The binder covers a mostly helical surface on a four-helix bundle copper-binding protein. The site takes in parts of two helices and the turn between them, where leucine, isoleucine and alanine side chains lie among charged ones.

Target sequence: MTYTAQMIETYPAEIELDHQELARVIDALSNCAQTCTACADACLSEPADELPRLARCIRDNLDCADICTTTASVLSRHTGYDAALTHAQVRAALQATKTCGDSCEEHASTHEHCRICAQACRETQQALESLLPKLEPKGQGPRQPSQAAPQQGG

Starting design, a 72-residue minibinder: SAEARRQRYLARAREIFAAYDASPGKAEYLLILWLFVRLYGKLGYLTPDDVRALEARIEAGEERYGIKVSRR

Predicted complex (target, then binder):
């Protein structure tokens, strides 16, 4: 069990998403962020005459890394849960992983680090696709605070 | 050391600028240089003075060729 899973299992209020899926998505996002950062760095270390062909890929990797990091953070928070905000953030991550996966795939046969990053982006994209319909706001009710641990009588 | 690392990244930036100077692909190289400076400036491998100097050179290239890659 990863630390992500342990934090979800021990959360002092109900989390209404499947715990194993939520943990898997958060871990995939964190891994994807690190992989995309590493891939952008690797692209910048290629011979200088190859850099123009990699420019879009580098940009997409840096954007994807930032968005995945932020999305993992948002999904790790349950106090004052905002379903509309969370859904919108996950859609942004879905687009970022798709775009970055596509860009890295274009270079997968010539740059092994791009092949590896494309794979990580696809896995993360698939995990986000599975989670997204479970985040849709139903009836757009007002934001509600998460339930805290029971208060002790004074 | 931190100074040896700084000199390696400044040398890499000069190499990329040399490729930029020699290439018709001006927009792509300016974008690459912008991304390079943003990443390694954020990581602290380039000093704030290095970042400002490199950014100024990138902006001069943008002006010369009518290109806009910074602040996109």
């Amino acid at each position: 069990m990863t630390y992500t899973a342990q934090m979800i299992e021990t959360y002092p209020a109900e989390i209404e998403l499947d715990h194993q899926e939520l943990a898997r998505v958060i871990d995939a996002l964190s891994n994807c962020a690190q992989t995309c950062t590493a891939c952008a760095d690797a692209c910048l270390s290629e011979p200088a005459d190859e850099l123009p062909r990699l420019a879009r890929c580098i940009r997409d990797n840096l954007d994807c890394a930032d968005i995945c990091t932020t999305t993992a953070s948002v999904l790790s928070r349950h106090t004052g849960y905002d379903a509309a905000l969370t859904h919108a953030q996950v859609r942004a991550a879905l687009q970022a992983t798709k775009t970055c996966g596509d860009s890295c795939e274009e270079h997968a046969s010539t740059h092994e680090h791009c092949r590896i990053c494309a794979q990580a982006c696809r896995e993360t994209q698939q995990a986000l696709e599975s989670l997204l319909p479970k985040l849709e706001p139903k009836g757009q009710g007002p934001r509600q605070p998460s339930q805290a641990a029971p208060q002790q009588g004074g | 050391s931190a100074e040896a690392r700084r000199q390696r990244y400044l040398a890499r930036a000069r190499e990329i600028f040399a490729a930029y100077d020699a290439s018709p692909g001006k927009a792509e190289y300016l974008l690459i240089l912008w991304l390079f400076v943003r990443l390694y400036g954020k990581l602290g491998y380039l000093t704030p003075d290095d970042v400002r100097a490199l950014e100024a050179r990138i902006e001069a290239g943008e002006e010369r060729y009518g290109i806009k890659v910074s602040r996109r």

All structures here are computed models of the binder with its target, and all outcomes are predictions from those models, not measurements.

At the start, the binder's first helix contributes Arg12, which hydrogen bonds to the backbone of target Leu44 and Glu46, and Ile16, which rests against Leu51. On its second helix, Glu28, Tyr29, Leu31 and Ile32 cover the target from Ala48 to Ala55, while Leu35, Phe36 and Tyr40 meet the surface formed by Asp41, Leu44, Ile58, Arg59 and Leu62. Each variant is compared with the parent, meaning the best design up to that point.

L35W, in the middle of the second helix, is predicted to diminish binding. The leucine lies against target Ile58, Arg59 and Leu62, whereas the tryptophan variant cannot be placed on the target with confidence. The indole ring is probably too large for the space between the helices.

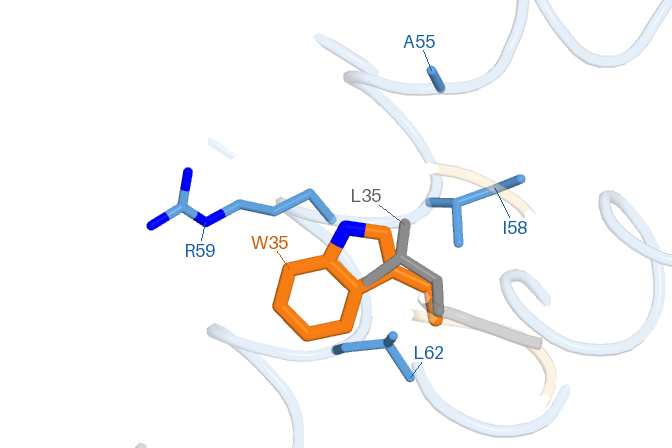
L35W beside target Ala55, Ile58, Arg59 and Leu62, with the old side chain in gray, the new one in orange and target residues in blue. Each close-up shows one of several predicted models, with close polar atoms joined by dashes; the description keeps to bonds found in a majority of the models.

A4E, near the beginning of the first helix, leaves predicted affinity about the same. Neither alanine nor glutamate keeps up any contact with the target. Binder Leu31 loses its contact with target Ala55 at no apparent cost, and the starting design remains the parent.

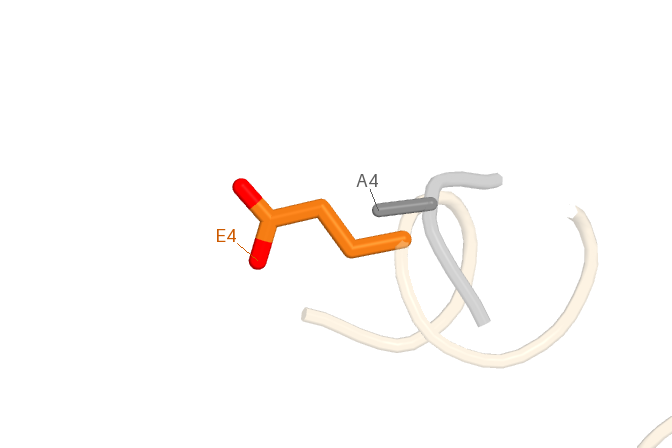
A4E, with no target residue near enough to be drawn.

With Y40R, on the second helix, predicted affinity decreases sharply. Tyr40 both hydrogen bonds to target Asp41 and leans on Leu44. Arginine might seem a natural partner for an aspartate, but the variant yields no reliable bound arrangement. This suggests that the spot needs a rigid ring that covers the leucine while positioning a polar group.

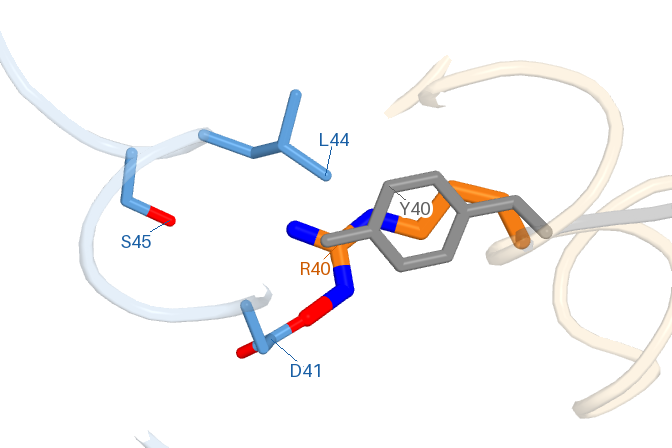
Y40R with target Asp41, Leu44 and Ser45.

R38D, also on the second helix, comes out ahead in the prediction. The arginine has no lasting contact with the target, and the aspartate only grazes target Leu62, so direct contacts explain little. Charge reversal may help by altering local electrostatics or the binder's own helix. This variant becomes the parent.

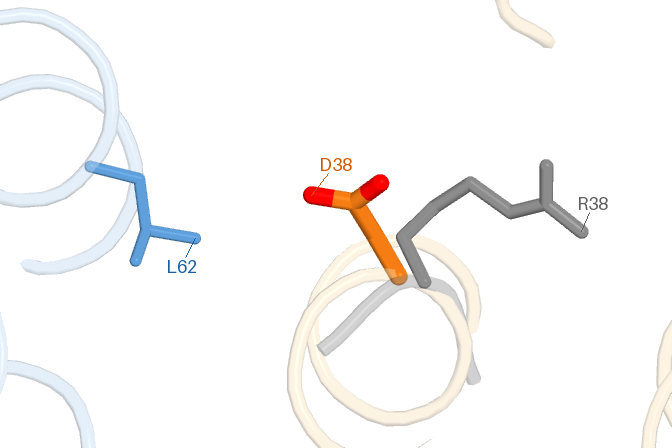
R38D next to target Leu62.

R12Y, on the first helix, is expected to make a much weaker binder. In the parent, Arg12 hydrogen bonds to the backbone of target Leu44 and Glu46 and touches Ser45; with tyrosine, the binding geometry becomes uncertain. Backbone carbonyls exposed at the end of a helix suit arginine's several hydrogen bond donors, which a lone hydroxyl is unlikely to replace.

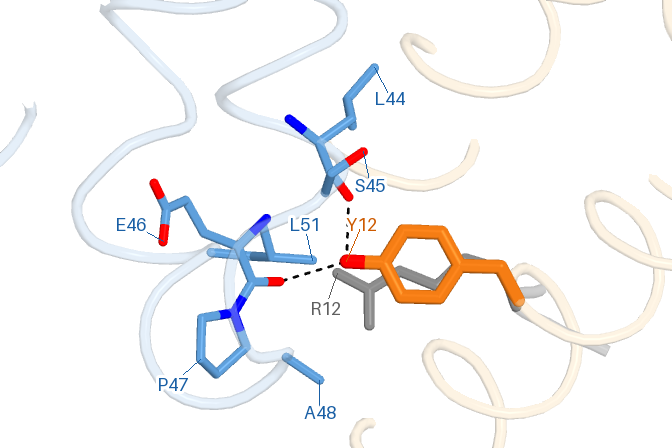
R12Y near target Leu44, Ser45, Glu46, Pro47, Ala48 and Leu51.

Y29H, early in the second helix, falls far behind in the prediction. Tyr29 hydrogen bonds to the backbone of target Ala48 and lies against both Ala48 and Pro52. Histidine keeps only the proline contact, presumably because it is too short to reach the alanine. Elsewhere, binder Tyr40 gains packing against target Asp41, and binder Leu31 loses touch with Ala55.

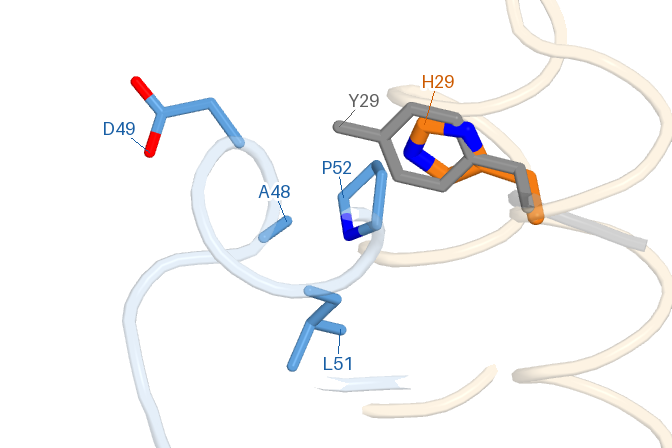
Y29H with target Ala48, Asp49, Leu51 and Pro52.

Predicted affinity decreases with D38W. Tryptophan makes fuller contact with target Leu62 than the aspartate does, and binder Tyr40 adds packing against Asp41, so the contacts do not account for the loss. Since aspartate outranks both arginine and tryptophan, the position may prefer a small or acidic side chain. Asp38 stays.

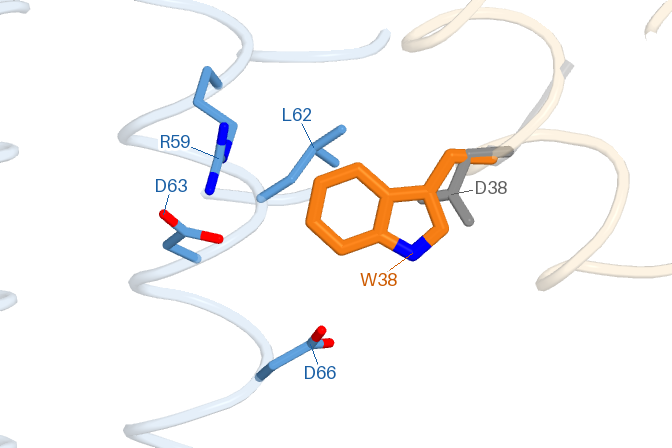
D38W alongside target Arg59, Leu62, Asp63 and Asp66.

L35S is predicted to boost binding greatly. Leucine in this parent presses against target Ile58 and Arg59, while serine only brushes those residues, Leu44 and Leu62. Its neighbors gain, however: binder Ile32 now meets target Pro52, and Asp38 settles against Leu62. A plausible reading, consistent with the tryptophan result at position 35, is that a small residue lets the whole helix seat more closely. The new parent carries R38D+L35S.

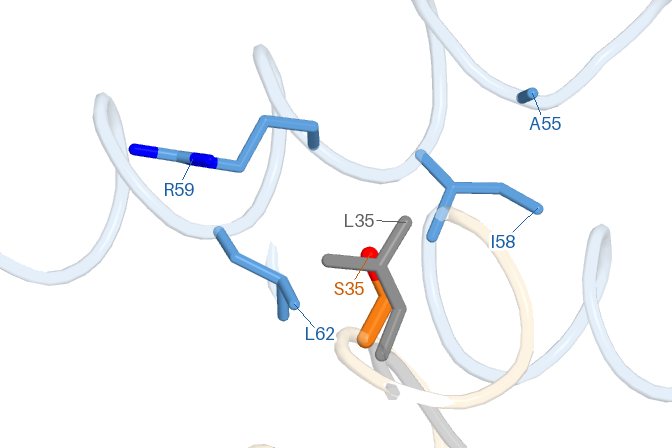
L35S facing target Ala55, Ile58, Arg59 and Leu62.

The E28M variant, changed near the start of the second helix, is expected to be a weaker binder. Glutamate and methionine both rest on target Pro52, leaving no change in contacts to explain the result. A charged side chain may simply suit this edge of the interface better than a hydrophobic one.

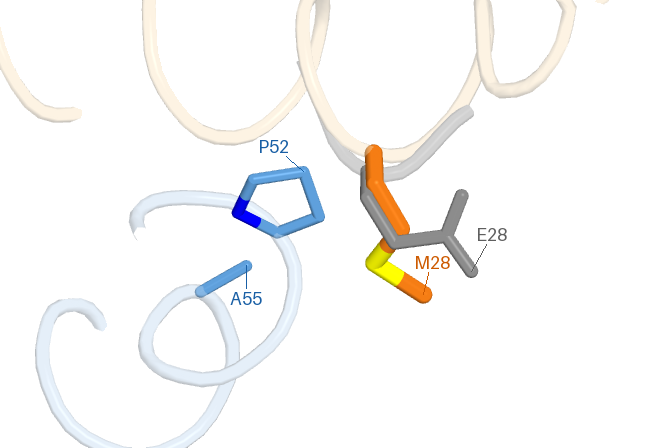
E28M beside target Pro52 and Ala55.

K42Y, farther along the second helix, brings a large decrease in predicted affinity. The parent's Lys42 forms a salt bridge with target Asp66, whereas the uncharged tyrosine finds no stable partner. Binder Asp38 also loses its packing against Leu62, and a new contact between binder Arg12 and target Ser45 does not compensate. The charge pair may hold this end of the helix in place.

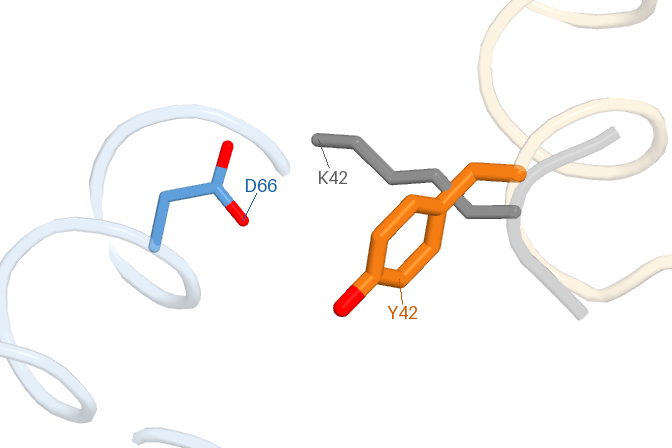
K42Y and target Asp66.

K42L comes out far behind the parent in the prediction. Leucine gives up the salt bridge to target Asp66 without making a steady contact of its own, and binder Asp38 again slips off Leu62. An aromatic and an aliphatic replacement thus have the same effect, which points to the missing positive charge as the likely cause. Lys42 is retained.

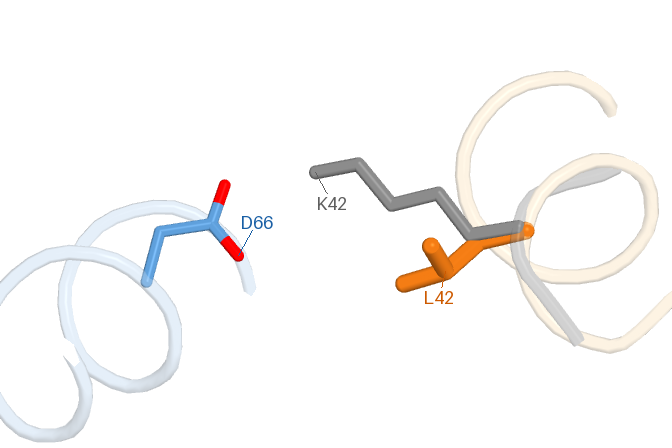
K42L and target Asp66.

R12L is predicted to diminish binding severely. The leucine side chain cannot hydrogen bond to the backbone of target Leu44 and Glu46, and it makes only glancing contact with Leu44. Binder Glu28 picks up a contact with target Ala55, but this appears a poor exchange for arginine's long polar reach.

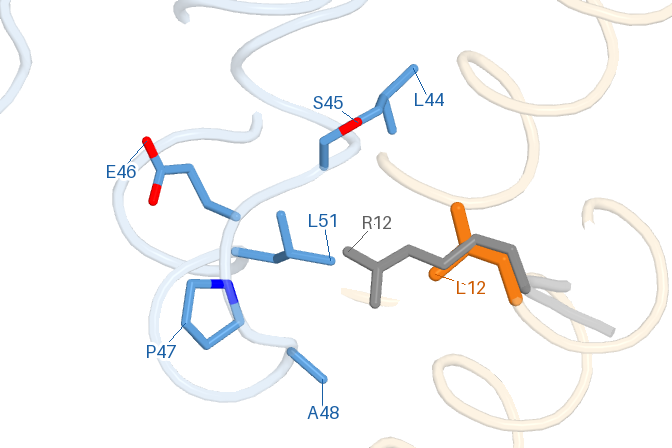
R12L near target Leu44 through Ala48, and Leu51.

With I32Y, on the second helix, the design is expected to be a far weaker binder. Ile32 sits in a nonpolar patch formed by target Leu51, Pro52 and Ala55, and no dependable model of the complex emerges once it is tyrosine. The long ring and its hydroxyl probably cannot fit without pushing the helices apart.

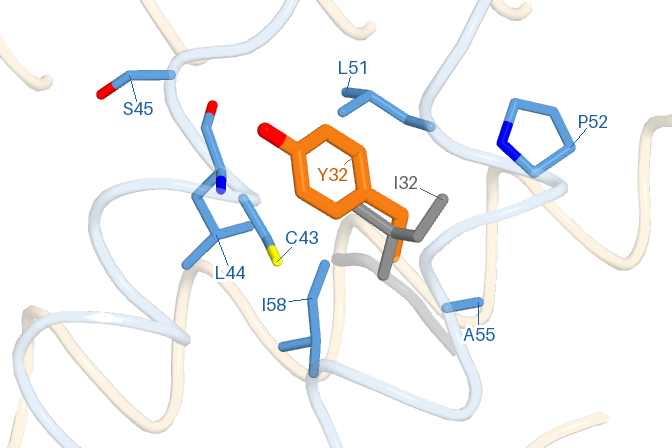
I32Y among target Cys43, Leu44, Ser45, Leu51, Pro52, Ala55 and Ile58.

Predicted affinity increases with I32V. Valine keeps the contacts with target Leu51 and Ala55 and gives up the one with Pro52, so added packing is not the explanation. It is branched and hydrophobic like isoleucine but one carbon smaller, which may fit better in a space that seems to exclude tyrosine. The parent is now R38D+L35S+I32V.

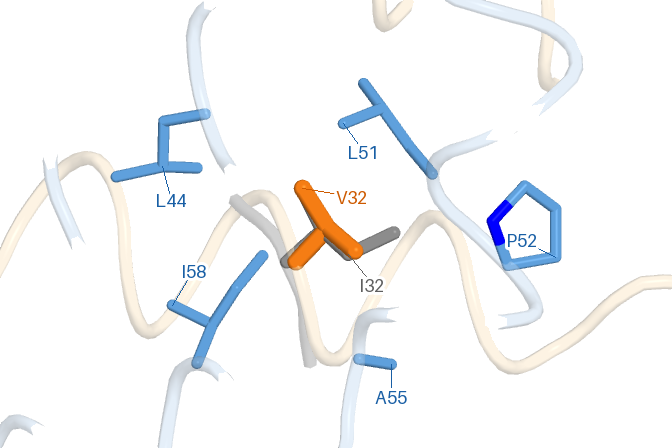
I32V with target Leu44, Leu51, Pro52, Ala55 and Ile58.

R12W comes out behind in the prediction. Tryptophan lies against target Leu44 and Ser45 but lacks arginine's hydrogen bonds to the Leu44 and Glu46 backbone, and binder Asp38 loses its packing against Leu62. The broad ring may recover some of the loss through surface contact. Still, tyrosine, leucine and tryptophan all trail arginine, implying that the backbone hydrogen bonds matter most here.

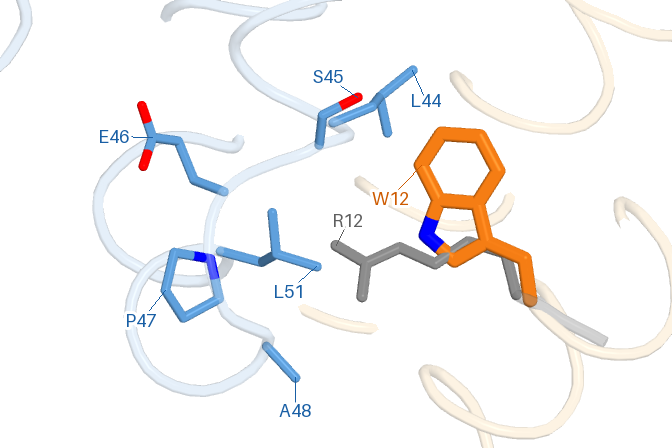
R12W beside target Leu44 through Ala48, and Leu51.

S35T is predicted to diminish binding. Serine only skims target Ile58, Arg59 and Leu62, while threonine, with its extra methyl group, packs against them. As with leucine at this position, fuller contact goes with a poorer prediction, suggesting that even a little extra bulk keeps the helix from seating well. Ser35 is kept.

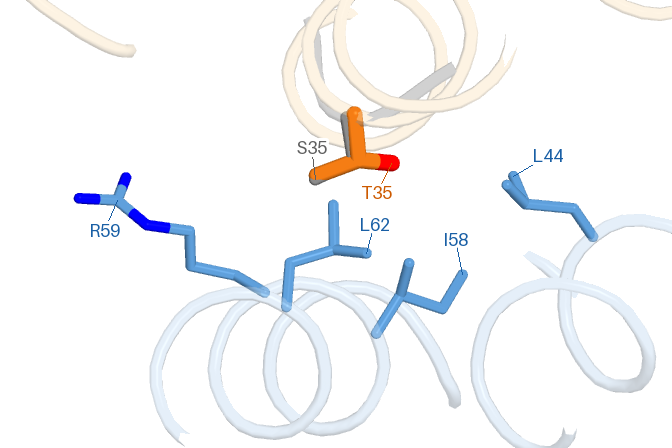
S35T facing target Leu44, Ile58, Arg59 and Leu62.

The best design of the series is R38D+L35S+I32V. It is expected to be a much stronger binder than the starting design, and its interface is modeled with confidence.

Final sequence: SAEARRQRYLARAREIFAAYDASPGKAEYLLVLWSFVDLYGKLGYLTPDDVRALEARIEAGEERYGIKVSRR

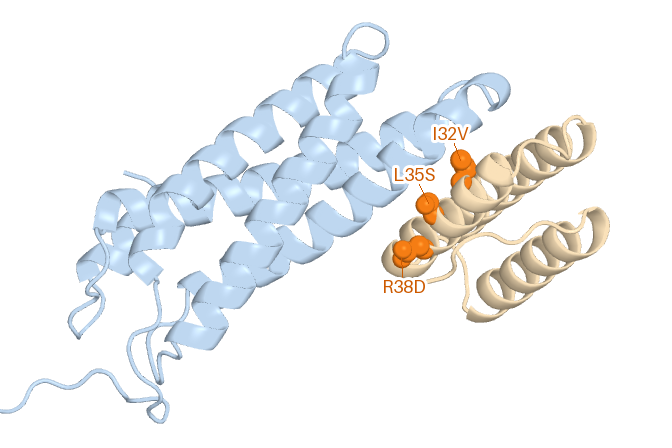
The whole final complex, with the target in pale blue, the binder in pale orange and the side chains that differ from the start as orange spheres.

Against this target, the predictions favor a binder with small side chains at the center of the interface and long polar ones around it. The polar anchors are Arg12, for the backbone of target Leu44 and Glu46; Tyr29, for the Ala48 backbone and the Pro52 ring; Tyr40, for Asp41 and Leu44; and Lys42, for the charge of Asp66. Between them, the preferred residues are valine at binder position 32, against target Leu51 and Ala55, and serine at position 35, opposite Ile58, Arg59 and Leu62. Acidic residues fare best among those tried at binder positions 28 and 38. Binder Ile16, Phe36 and Leu39 add hydrophobic packing, on target Leu51, on Leu44, and on Ala40, Asp41 and Leu62 respectively, though no variant tests them.

The predictions disfavor extra bulk at positions 32, 35 and 38, hydrophobic replacements for Arg12, Glu28 or Lys42, and exchanging the tyrosines for histidine at 29 or arginine at 40. A side chain that touches more of the target does not necessarily raise predicted affinity, and at the center of this site the smaller residue is the favored one.